# Nanobody design against the transcriptional regulator MraZ

Target sequence, MraZ: MERFLGRHPKKIDAKGRVSIPAPFRAVLAHDGFEGLFCVRALWEPAVEAGGNALIAQIDAAVSGYDGFSPEHLHLAATLMGAGDTLSIDGEGRIVVPDWIREAAGITDEIVFVGLGQKFQFWAPEAFKAFEAKARAAAAELLARGREVRT

Starting nanobody, numbered sequentially along the chain: QVQLQESGGGLVQAGGSLRLSCTVSGRLSIFADLGWFRQAAGKGREFVAAMRVPLGITYHTDSVKGRFTISKDSAKNTMYLQMNSLKPEDTAVYYCAHRVVGLGIDDPAKYINWGQGTQVTVSS

Modelled complex:
């Protein structure tokens, strides 16, 4: 199993560290990326996180572009953001850098949200609002589909 | 496949300057790092400098800070190492190397593709 699934709220400790959920650590271990790759999400107030699978997904999405391409600097800046690779300590924790707190509006708790080949860091309040909006949009789409079939 | 070729090495007097080039063939990931490493006779490969290519963020080992500058010319698919105030201890074969982003930007074991190397010799 190589999928990040579910929602896992975790508190940030007094030293600014947070535990990566145990199921997510298992997926990362199978992925084989050393550490945790993080970038700012393009469309949500969240941070994208993962390993080799996430890197490959982003590279595939931008396959028409090259790391040397000067006309794509803004794309590279957006996708890389302030992001980098975080060390995971022997207890499965990361130090939450300021750019992640700033990008996702995180203060004292992170909701880890599994999205299959990647996961995201969310502030609890922001995720609750996003989830409510997403559920309403999905319900509206399903209602339209049901009307067409009936 | 990413392929790398160094050039610009040679013999130079102490206090002089050289500019090394690393020309890249193939498509680089937008998460690519390019690094410069050097190997003196009888030694292992030592980190010199690296660039996180798309954003131009640079890293240098302490012994070359202020003397060496890493840069790029994206139109030519080329990374440069400008080496100023050269010292005899800078004598080595210089390699450029490539990886996709990760921990240990200064660790040669983390780099996937390597050039053939270019000799830099700094005489007294």
């Amino acid at each position: 199993m190589e999928r990040f699934l579910g929602r896992h709220p975790k508190k940030i400790d007094a030293k600014g560290r947070v535990s990566i959920p145990a199921p997510f650590r298992a997926v990362l271990a199978h992925d084989g990326f050393e550490g945790l790759f993080c970038v700012r999400a393009l469309w949500e107030p969240a941070v994208e996180a993962g390993g080799n699978a996430l890197i490959a997904q982003i590279d595939a999405a931008v396959s028409g572009y090259d790391g040397f391409s000067p006309e794509h600097l803004h794309l590279a800046a957006t996708l890389m953001g302030a992001g980098d690779t975080l060390s995971i300590d022997g207890e499965g924790r990361i130090v939450v850098p300021d750019w992640i707190r700033e990008a996702a509006g995180i203060t004292d708790e992170i909701v880890f949200v599994g999205l299959g080949q990647k996961f995201q860091f969310w502030a609890p309040e922001a995720f609750k609002a996003f989830e409510a909006k997403a559920r309403a949009a999905a319900a509206e789409l399903l209602a339209r589909g049901r009307e067409v079939r009936t | 496949q990413v392929q790398l070729q160094e050039s610009g090495g040679g013999l130079v007097q102490a206090g002089g300057s050289l500019r090394l080039s690393c020309t890249v063939s193939g498509r680089l990931s937008i998460f690519a790092d390019l690094g410069w490493f050097r190997q003196a006779a009888g030694k292992g490969r030592e980190f010199v400098a690296a660039m996180r290519v798309p954003l131009g963020i640079t890293y240098h080992t302490d012994s070359v800070k202020g003397r060496f500058t890493i840069s790029k010319d994206s139109a030519k698919n080329t990374m440069y190492l400008q080496m100023n105030s050269l010292k005899p201890e800078d004598t080595a074969v210089y390699y450029c190397a490539h990886r996709v982003v990760g921990l240990g930007i200064d660790d040669p074991a983390k780099y996937i593709n390597w050039g053939q190397g270019t000799q830099v010799t700094v005489s007294s």

All structures and binding changes described here came from computational prediction rather than experimental observation.

## 1. I30F

The CDR1 substitution I30F was predicted to improve binding over the starting design. Isoleucine had rested only against the target's V62. Phenylalanine reached the target's I58, V62, L73, A77 and M80, and its backbone hydrogen-bonded to the target's D59. The larger ring probably filled a hydrophobic patch among the helices more completely, outweighing the loss of framework contacts with the target's F68. This variant became the baseline.

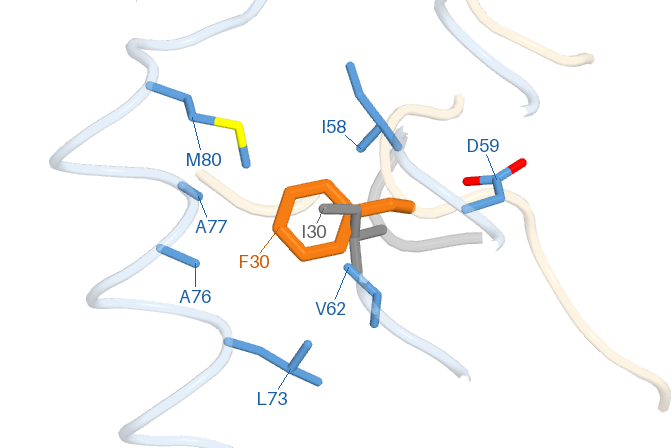
I30F beside the target's I58, V62, L73, A77 and M80, with the old side chain gray, the new one orange and target residues blue. The close-ups each come from a single predicted structure, whose polar contacts are dashed; the description keeps to bonds found in a majority of the models.

## 2. P54F

In CDR2, P54F was expected to hurt. Proline had sat against the target's A77, whereas phenylalanine only grazed the target's A76. The binder's F30 also lost A77, and its F31 lost the target's V39 and A82 while gaining I55. In this setting, the ring seemed to disturb nearby packing while adding little of its own. The baseline kept proline.

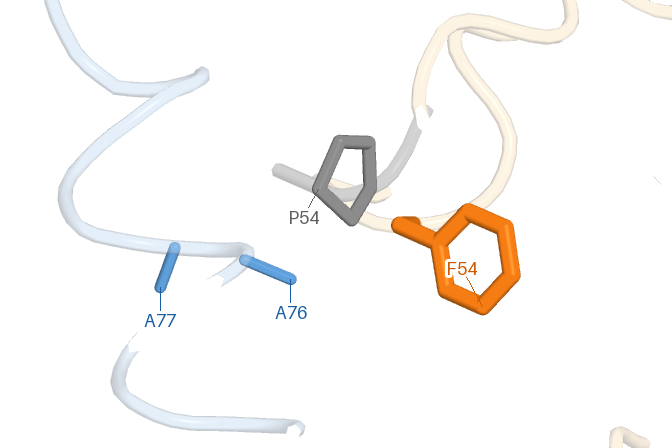
P54F with the target's A76 and A77.

## 3. R52L/L103T

Combining R52L in CDR2 with L103T in CDR3 was predicted to impair binding severely. In the baseline, R52 had lightly brushed the target from A82 to T85, and L103 had lain against the target's E34, T85 and S87. The variant could not be placed reliably on the target. Losing a positive charge or shortening a hydrophobic side chain might each have mattered, but their effects could not be separated. Neither substitution was kept.

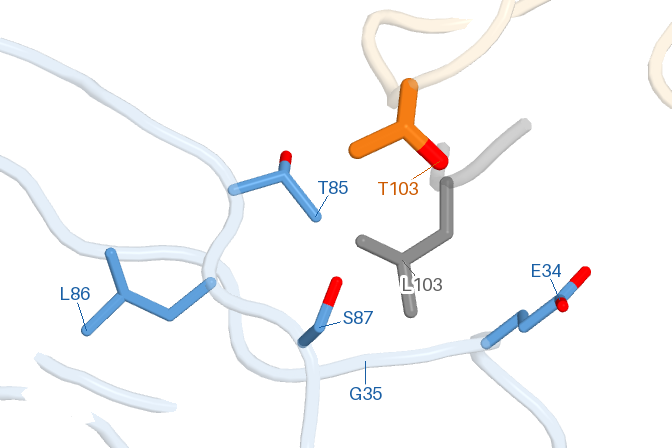
L103T with the target's E34, G35, T85, L86 and S87.

## 4. S29N/F31H/L103T

S29N and F31H in CDR1, together with L103T, were expected to hurt badly. The binder's S29 had hydrogen-bonded to the target's D59, and its F31 had nestled among the target's F37, V39, I58, A82 and G83. No dependable binding arrangement emerged for the variant. Polar histidine may have suited that largely nonpolar site poorly, although either accompanying substitution could have contributed. The baseline stood.

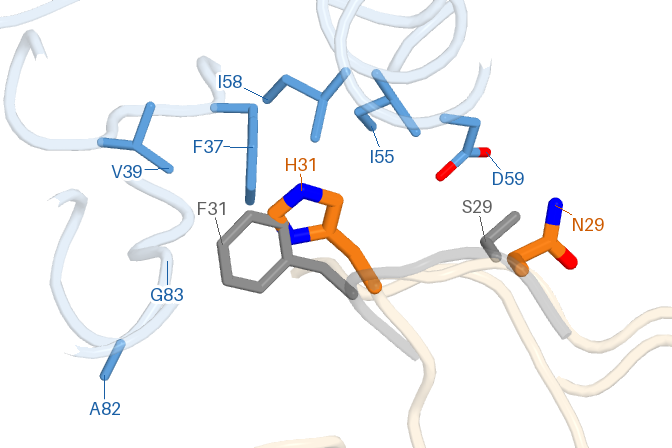
F31H and S29N laid onto the earlier design's pose, near the target's F37, V39, I58 and D59.

## 5. P54R/L55M/K110Q

A large impairment of binding was predicted for P54R and L55M in CDR2 with K110Q in CDR3. Arginine gave up proline's contact with the target's A77 and only skimmed the target's D66, G67 and L73. Methionine kept A77 but exchanged the target's A82 for G81. Neutral glutamine lost lysine's salt bridge to the target's E34. Poorer packing and the missing charge pair were both plausible causes, and the variant was discarded.

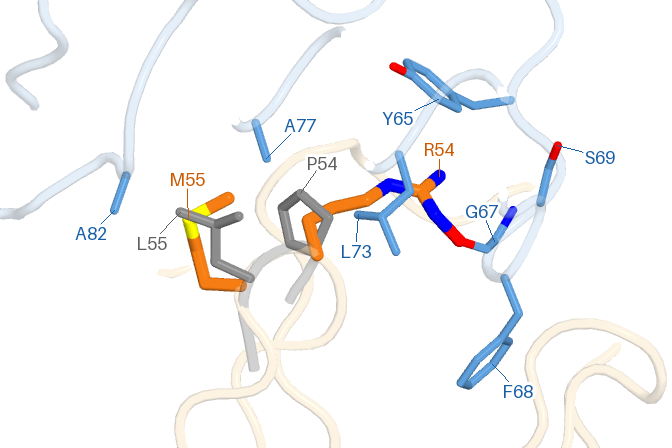
L55M and P54R near the target's G67, L73, A77 and A82.

## 6. R52H

On its own, R52H was expected to hurt greatly. Arginine had made only glancing contact with the target's A82 to T85, yet with histidine the model found no convincing complex. Such light contacts did not explain so large an effect. The position may have needed a long, positively charged side chain, and histidine is shorter and mostly neutral. R52 stayed in the baseline.

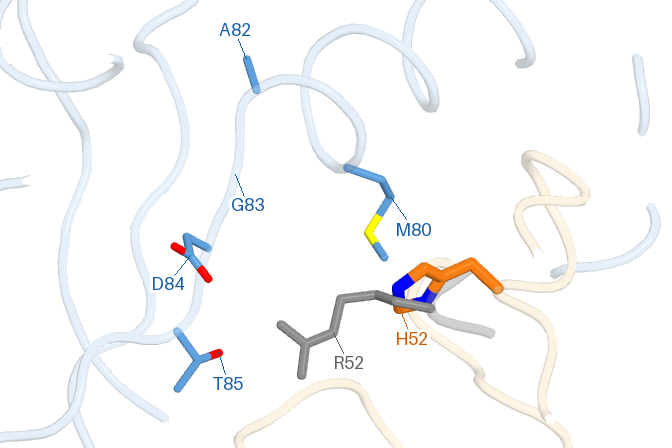
R52H with the target's M80, A82, G83, D84 and T85.

## 7. S29N/D33E/P54F

S29N and D33E in CDR1, joined by P54F, were predicted to improve binding. Asparagine preserved serine's hydrogen bond to the target's D59 and also pressed against that residue. Position 33 had no stable target contact before or after, and F54 took over proline's contact with the target's A77. The binder's R27 gained a salt bridge to D59 and its R52 a hydrogen bond to the target's G83 backbone, although its F31 lost some packing.

A better grip on D59 was a reasonable explanation, but this comparison isolated no single substitution. P54F had been expected to hurt when made alone, so either its effect depended on context or its partners outweighed it. All three entered the baseline.

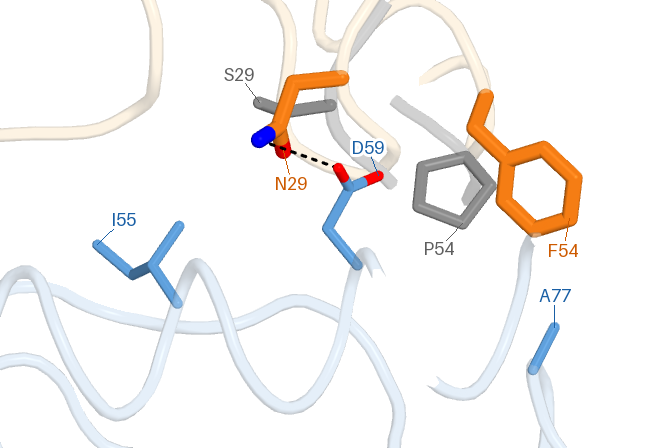
P54F and S29N with the target's I55, D59 and A77.

## 8. R52K/I112P

Pairing R52K with I112P in CDR3 was expected to help. Lysine kept the positive charge, but only brushed the target's G83, whose backbone arginine had hydrogen-bonded. Neither isoleucine nor proline at 112 touched the target consistently. The contacts therefore did not account for the gain. Proline might have stiffened CDR3, though its share could not be told from lysine's. Both substitutions were carried forward.

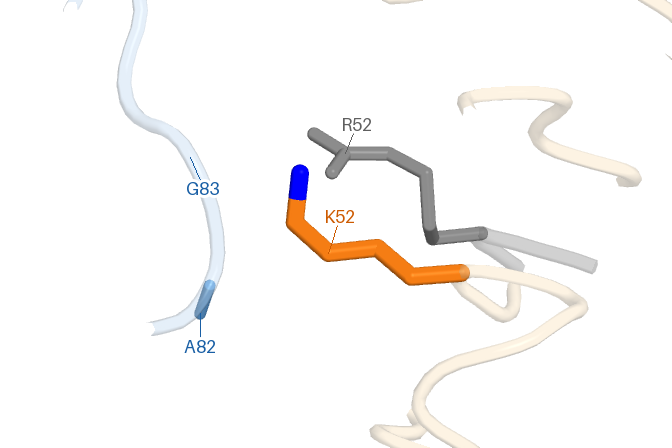
R52K with the target's A82 and G83.

## 9. F31A/L55I

The variant F31A/L55I was predicted to impair binding sharply. F31 had lain against the target's F37, V39 and I58, whereas alanine made no lasting contact. Isoleucine at 55 lost leucine's contact with the target's A77 and only grazed G81. The binder's F30 picked up the target's F37 and I55 but left V62, and its N29 lost the hydrogen bond to D59. Removing the ring probably left a gap that rearranged CDR1, though L55I may have shared the blame. The baseline was unchanged.

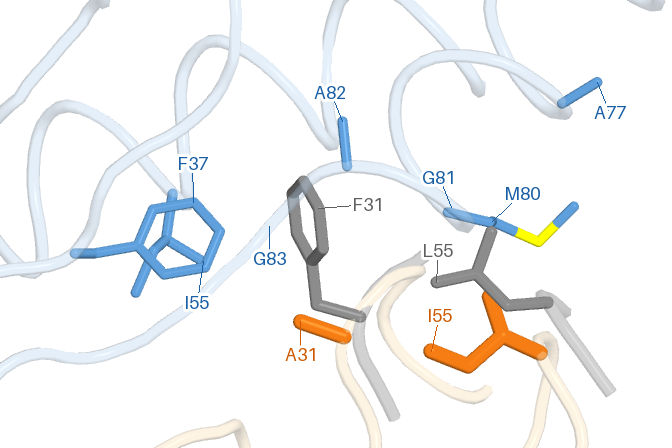
L55I and F31A near the target's F37, I55, A77 and G81.

## 10. N29M/V101P/L103F

N29M, with V101P and L103F in CDR3, was expected to hurt considerably. Methionine still touched the target's D59 but could not supply asparagine's hydrogen bond. Proline retained valine's contacts with the target's F37 and I55, and phenylalanine added the target's G35 and L86 to those of leucine. The wider contact may have been outweighed by a nonpolar group beside a carboxylate, or by proline straining the loop. None of the three was retained.

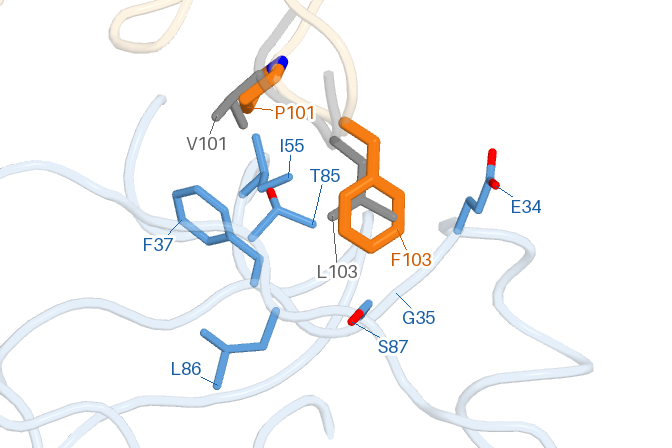
L103F and V101P with the target's E34, G35, F37, I55, T85, L86 and S87.

## 11. R27G

In CDR1, R27G was predicted to impair binding. Arginine had formed a salt bridge with the target's D59, while glycine made no persistent contact. The binder's F30 also stopped packing against D59. The lost charge pair was the simplest explanation, perhaps compounded by a more flexible loop. The baseline kept R27.

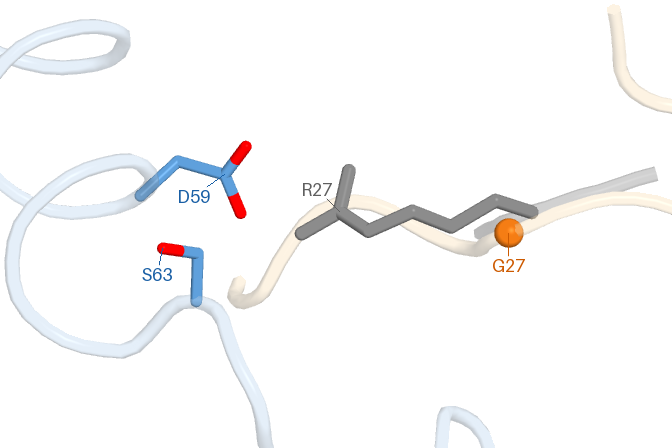
R27G with the target's D59 and S63.

## 12. F30Y/F54W/V101F

Together, F30Y, F54W and V101F were expected to hurt severely. In the baseline, F30 had occupied the hydrophobic patch among the target's helices, the F54 backbone had hydrogen-bonded to the target's H74, and V101 had touched the target's F37 and I55. The model could not settle on a placement for the variant. Every substitution added bulk, so crowding was plausible, as was the cost of burying tyrosine's hydroxyl. The variant was set aside.

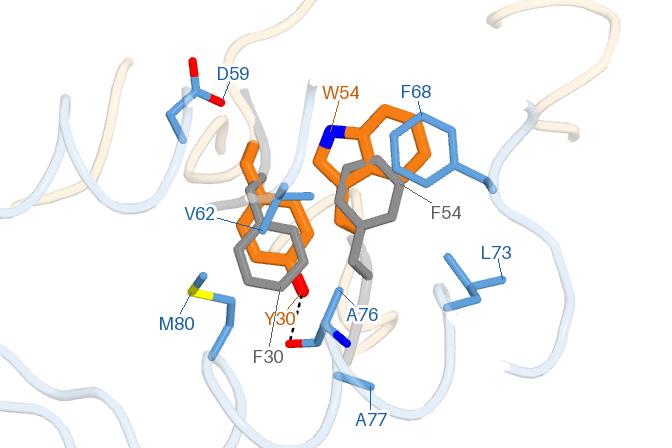
F30Y and F54W near the target's D59, V62, L73, A77 and M80.

## 13. N29S

The reversion N29S was predicted to impair binding greatly. Serine still hydrogen-bonded to the target's D59 but lacked asparagine's additional packing there. The binder's R27 lost its salt bridge to D59, and its F30 lost packing against the same residue. This single substitution suggested that asparagine organized its neighbors around D59, and supported a role for S29N in the gain of variant 7. N29 remained.

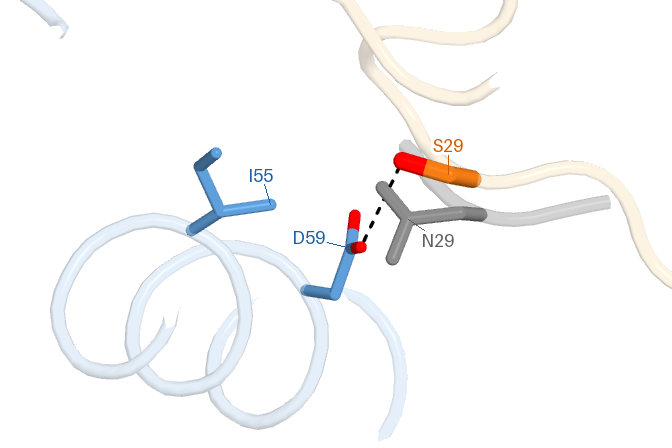
N29S with the target's I55 and D59.

## 14. K52L

K52L was expected to hurt substantially. Lysine had only skimmed the target's G83, and leucine had no regular contact at all. The nanobody shifted on the target, and its V101 lost the target's I55. Taken with R52H, this suggested that a long, positive side chain helped orient the binder, perhaps through attraction to the target's nearby D84. The baseline retained lysine.

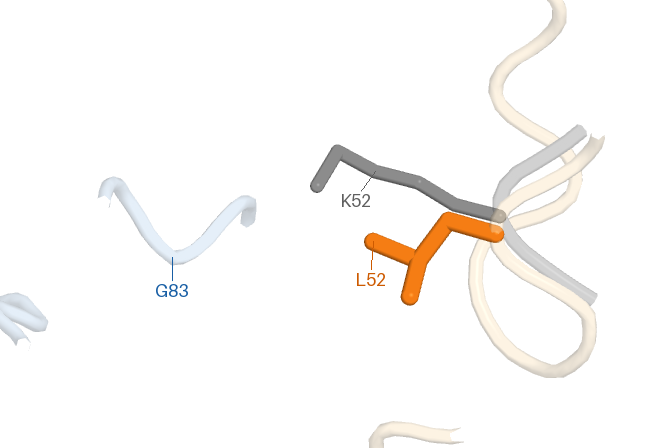
K52L with the target's G83.

## 15. L103S

For L103S, the prediction was a large impairment of binding. Leucine had covered the target's E34, T85 and S87, whereas serine made only faint contact with T85. New contacts from the binder's F30 to the target's H72, and from its framework S74 to the target's F68, did not compensate. Even this polar surface apparently favored a sizable nonpolar side chain, which could lie along its carbon atoms. That also fitted the poor predictions for both variants containing L103T. Leucine was kept.

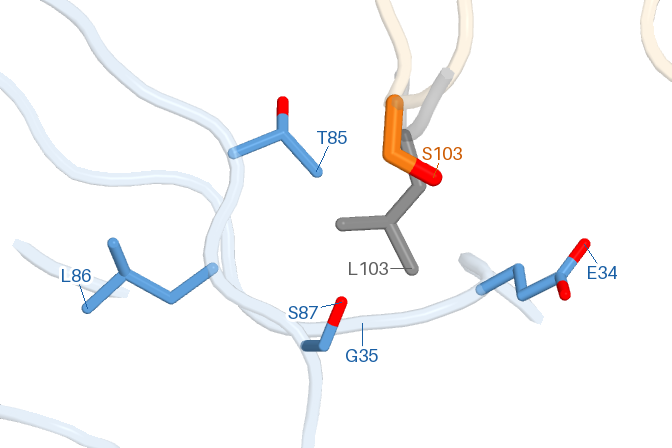
L103S with the target's E34, G35, T85, L86 and S87.

## 16. N29F/F30L/F54H

The combination N29F/F30L/F54H was expected to hurt badly. The original residues had provided hydrogen bonds to the target's D59 and H74, along with extensive packing among its helices. The variant yielded no trustworthy complex. Phenylalanine at 29 could not form asparagine's hydrogen bond, and leucine at 30 may have underfilled the hydrophobic patch, but individual effects were unresolved. The baseline did not change.

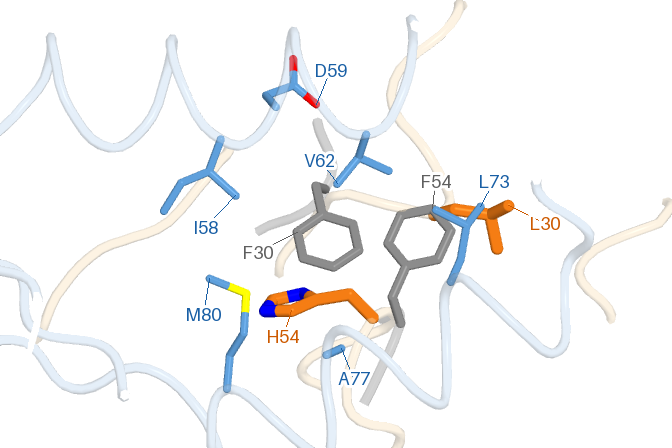
F30L and F54H laid onto the earlier design's pose, near the target's I58, D59, V62, L73, A77 and M80.

## What the predictions favored against MraZ

The best design was variant 8, carrying S29N/I30F/D33E/R52K/P54F/I112P. It had a confidently modelled interface and was predicted to bind far better than the starting nanobody.

Final sequence: QVQLQESGGGLVQAGGSLRLSCTVSGRLNFFAELGWFRQAAGKGREFVAAMKVFLGITYHTDSVKGRFTISKDSAKNTMYLQMNSLKPEDTAVYYCAHRVVGLGIDDPAKYPNWGQGTQVTVSS

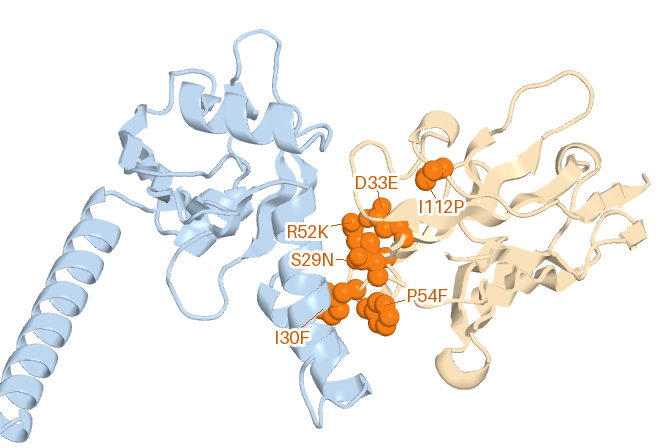
The final complex, with the target pale blue, the binder pale orange and side chains that differ from the start shown as orange spheres.

The predictions favored an interface centered on CDR1. Phenylalanine at binder position 30 suited the target's I58, V62, L73 and A77, and the one at 31 was modelled against the target's F37, V39 and I58. The target's D59 called for positive and hydrogen-bonding partners, supplied by the binder's R27, N29 and F30 backbone.

In CDR2, the predictions favored arginine or lysine at 52 despite its sparse contacts. The binder's L55 met the target's A77, while F54 was favorable only in combination. In CDR3, leucine at 103 was preferred over serine against the target's E34, T85 and S87. The binder's V101 touched the target's F37 and I55, and its K110 paired with E34, but neither was tested alone, nor were D33E and I112P.

The clearest changes to avoid were removing the arginine at 27, shortening 29 to serine, placing leucine or histidine at 52, and making 103 small and polar. Variants that replaced either CDR1 phenylalanine or enlarged several interface side chains at once were also predicted to bind poorly, although individual causes remained uncertain.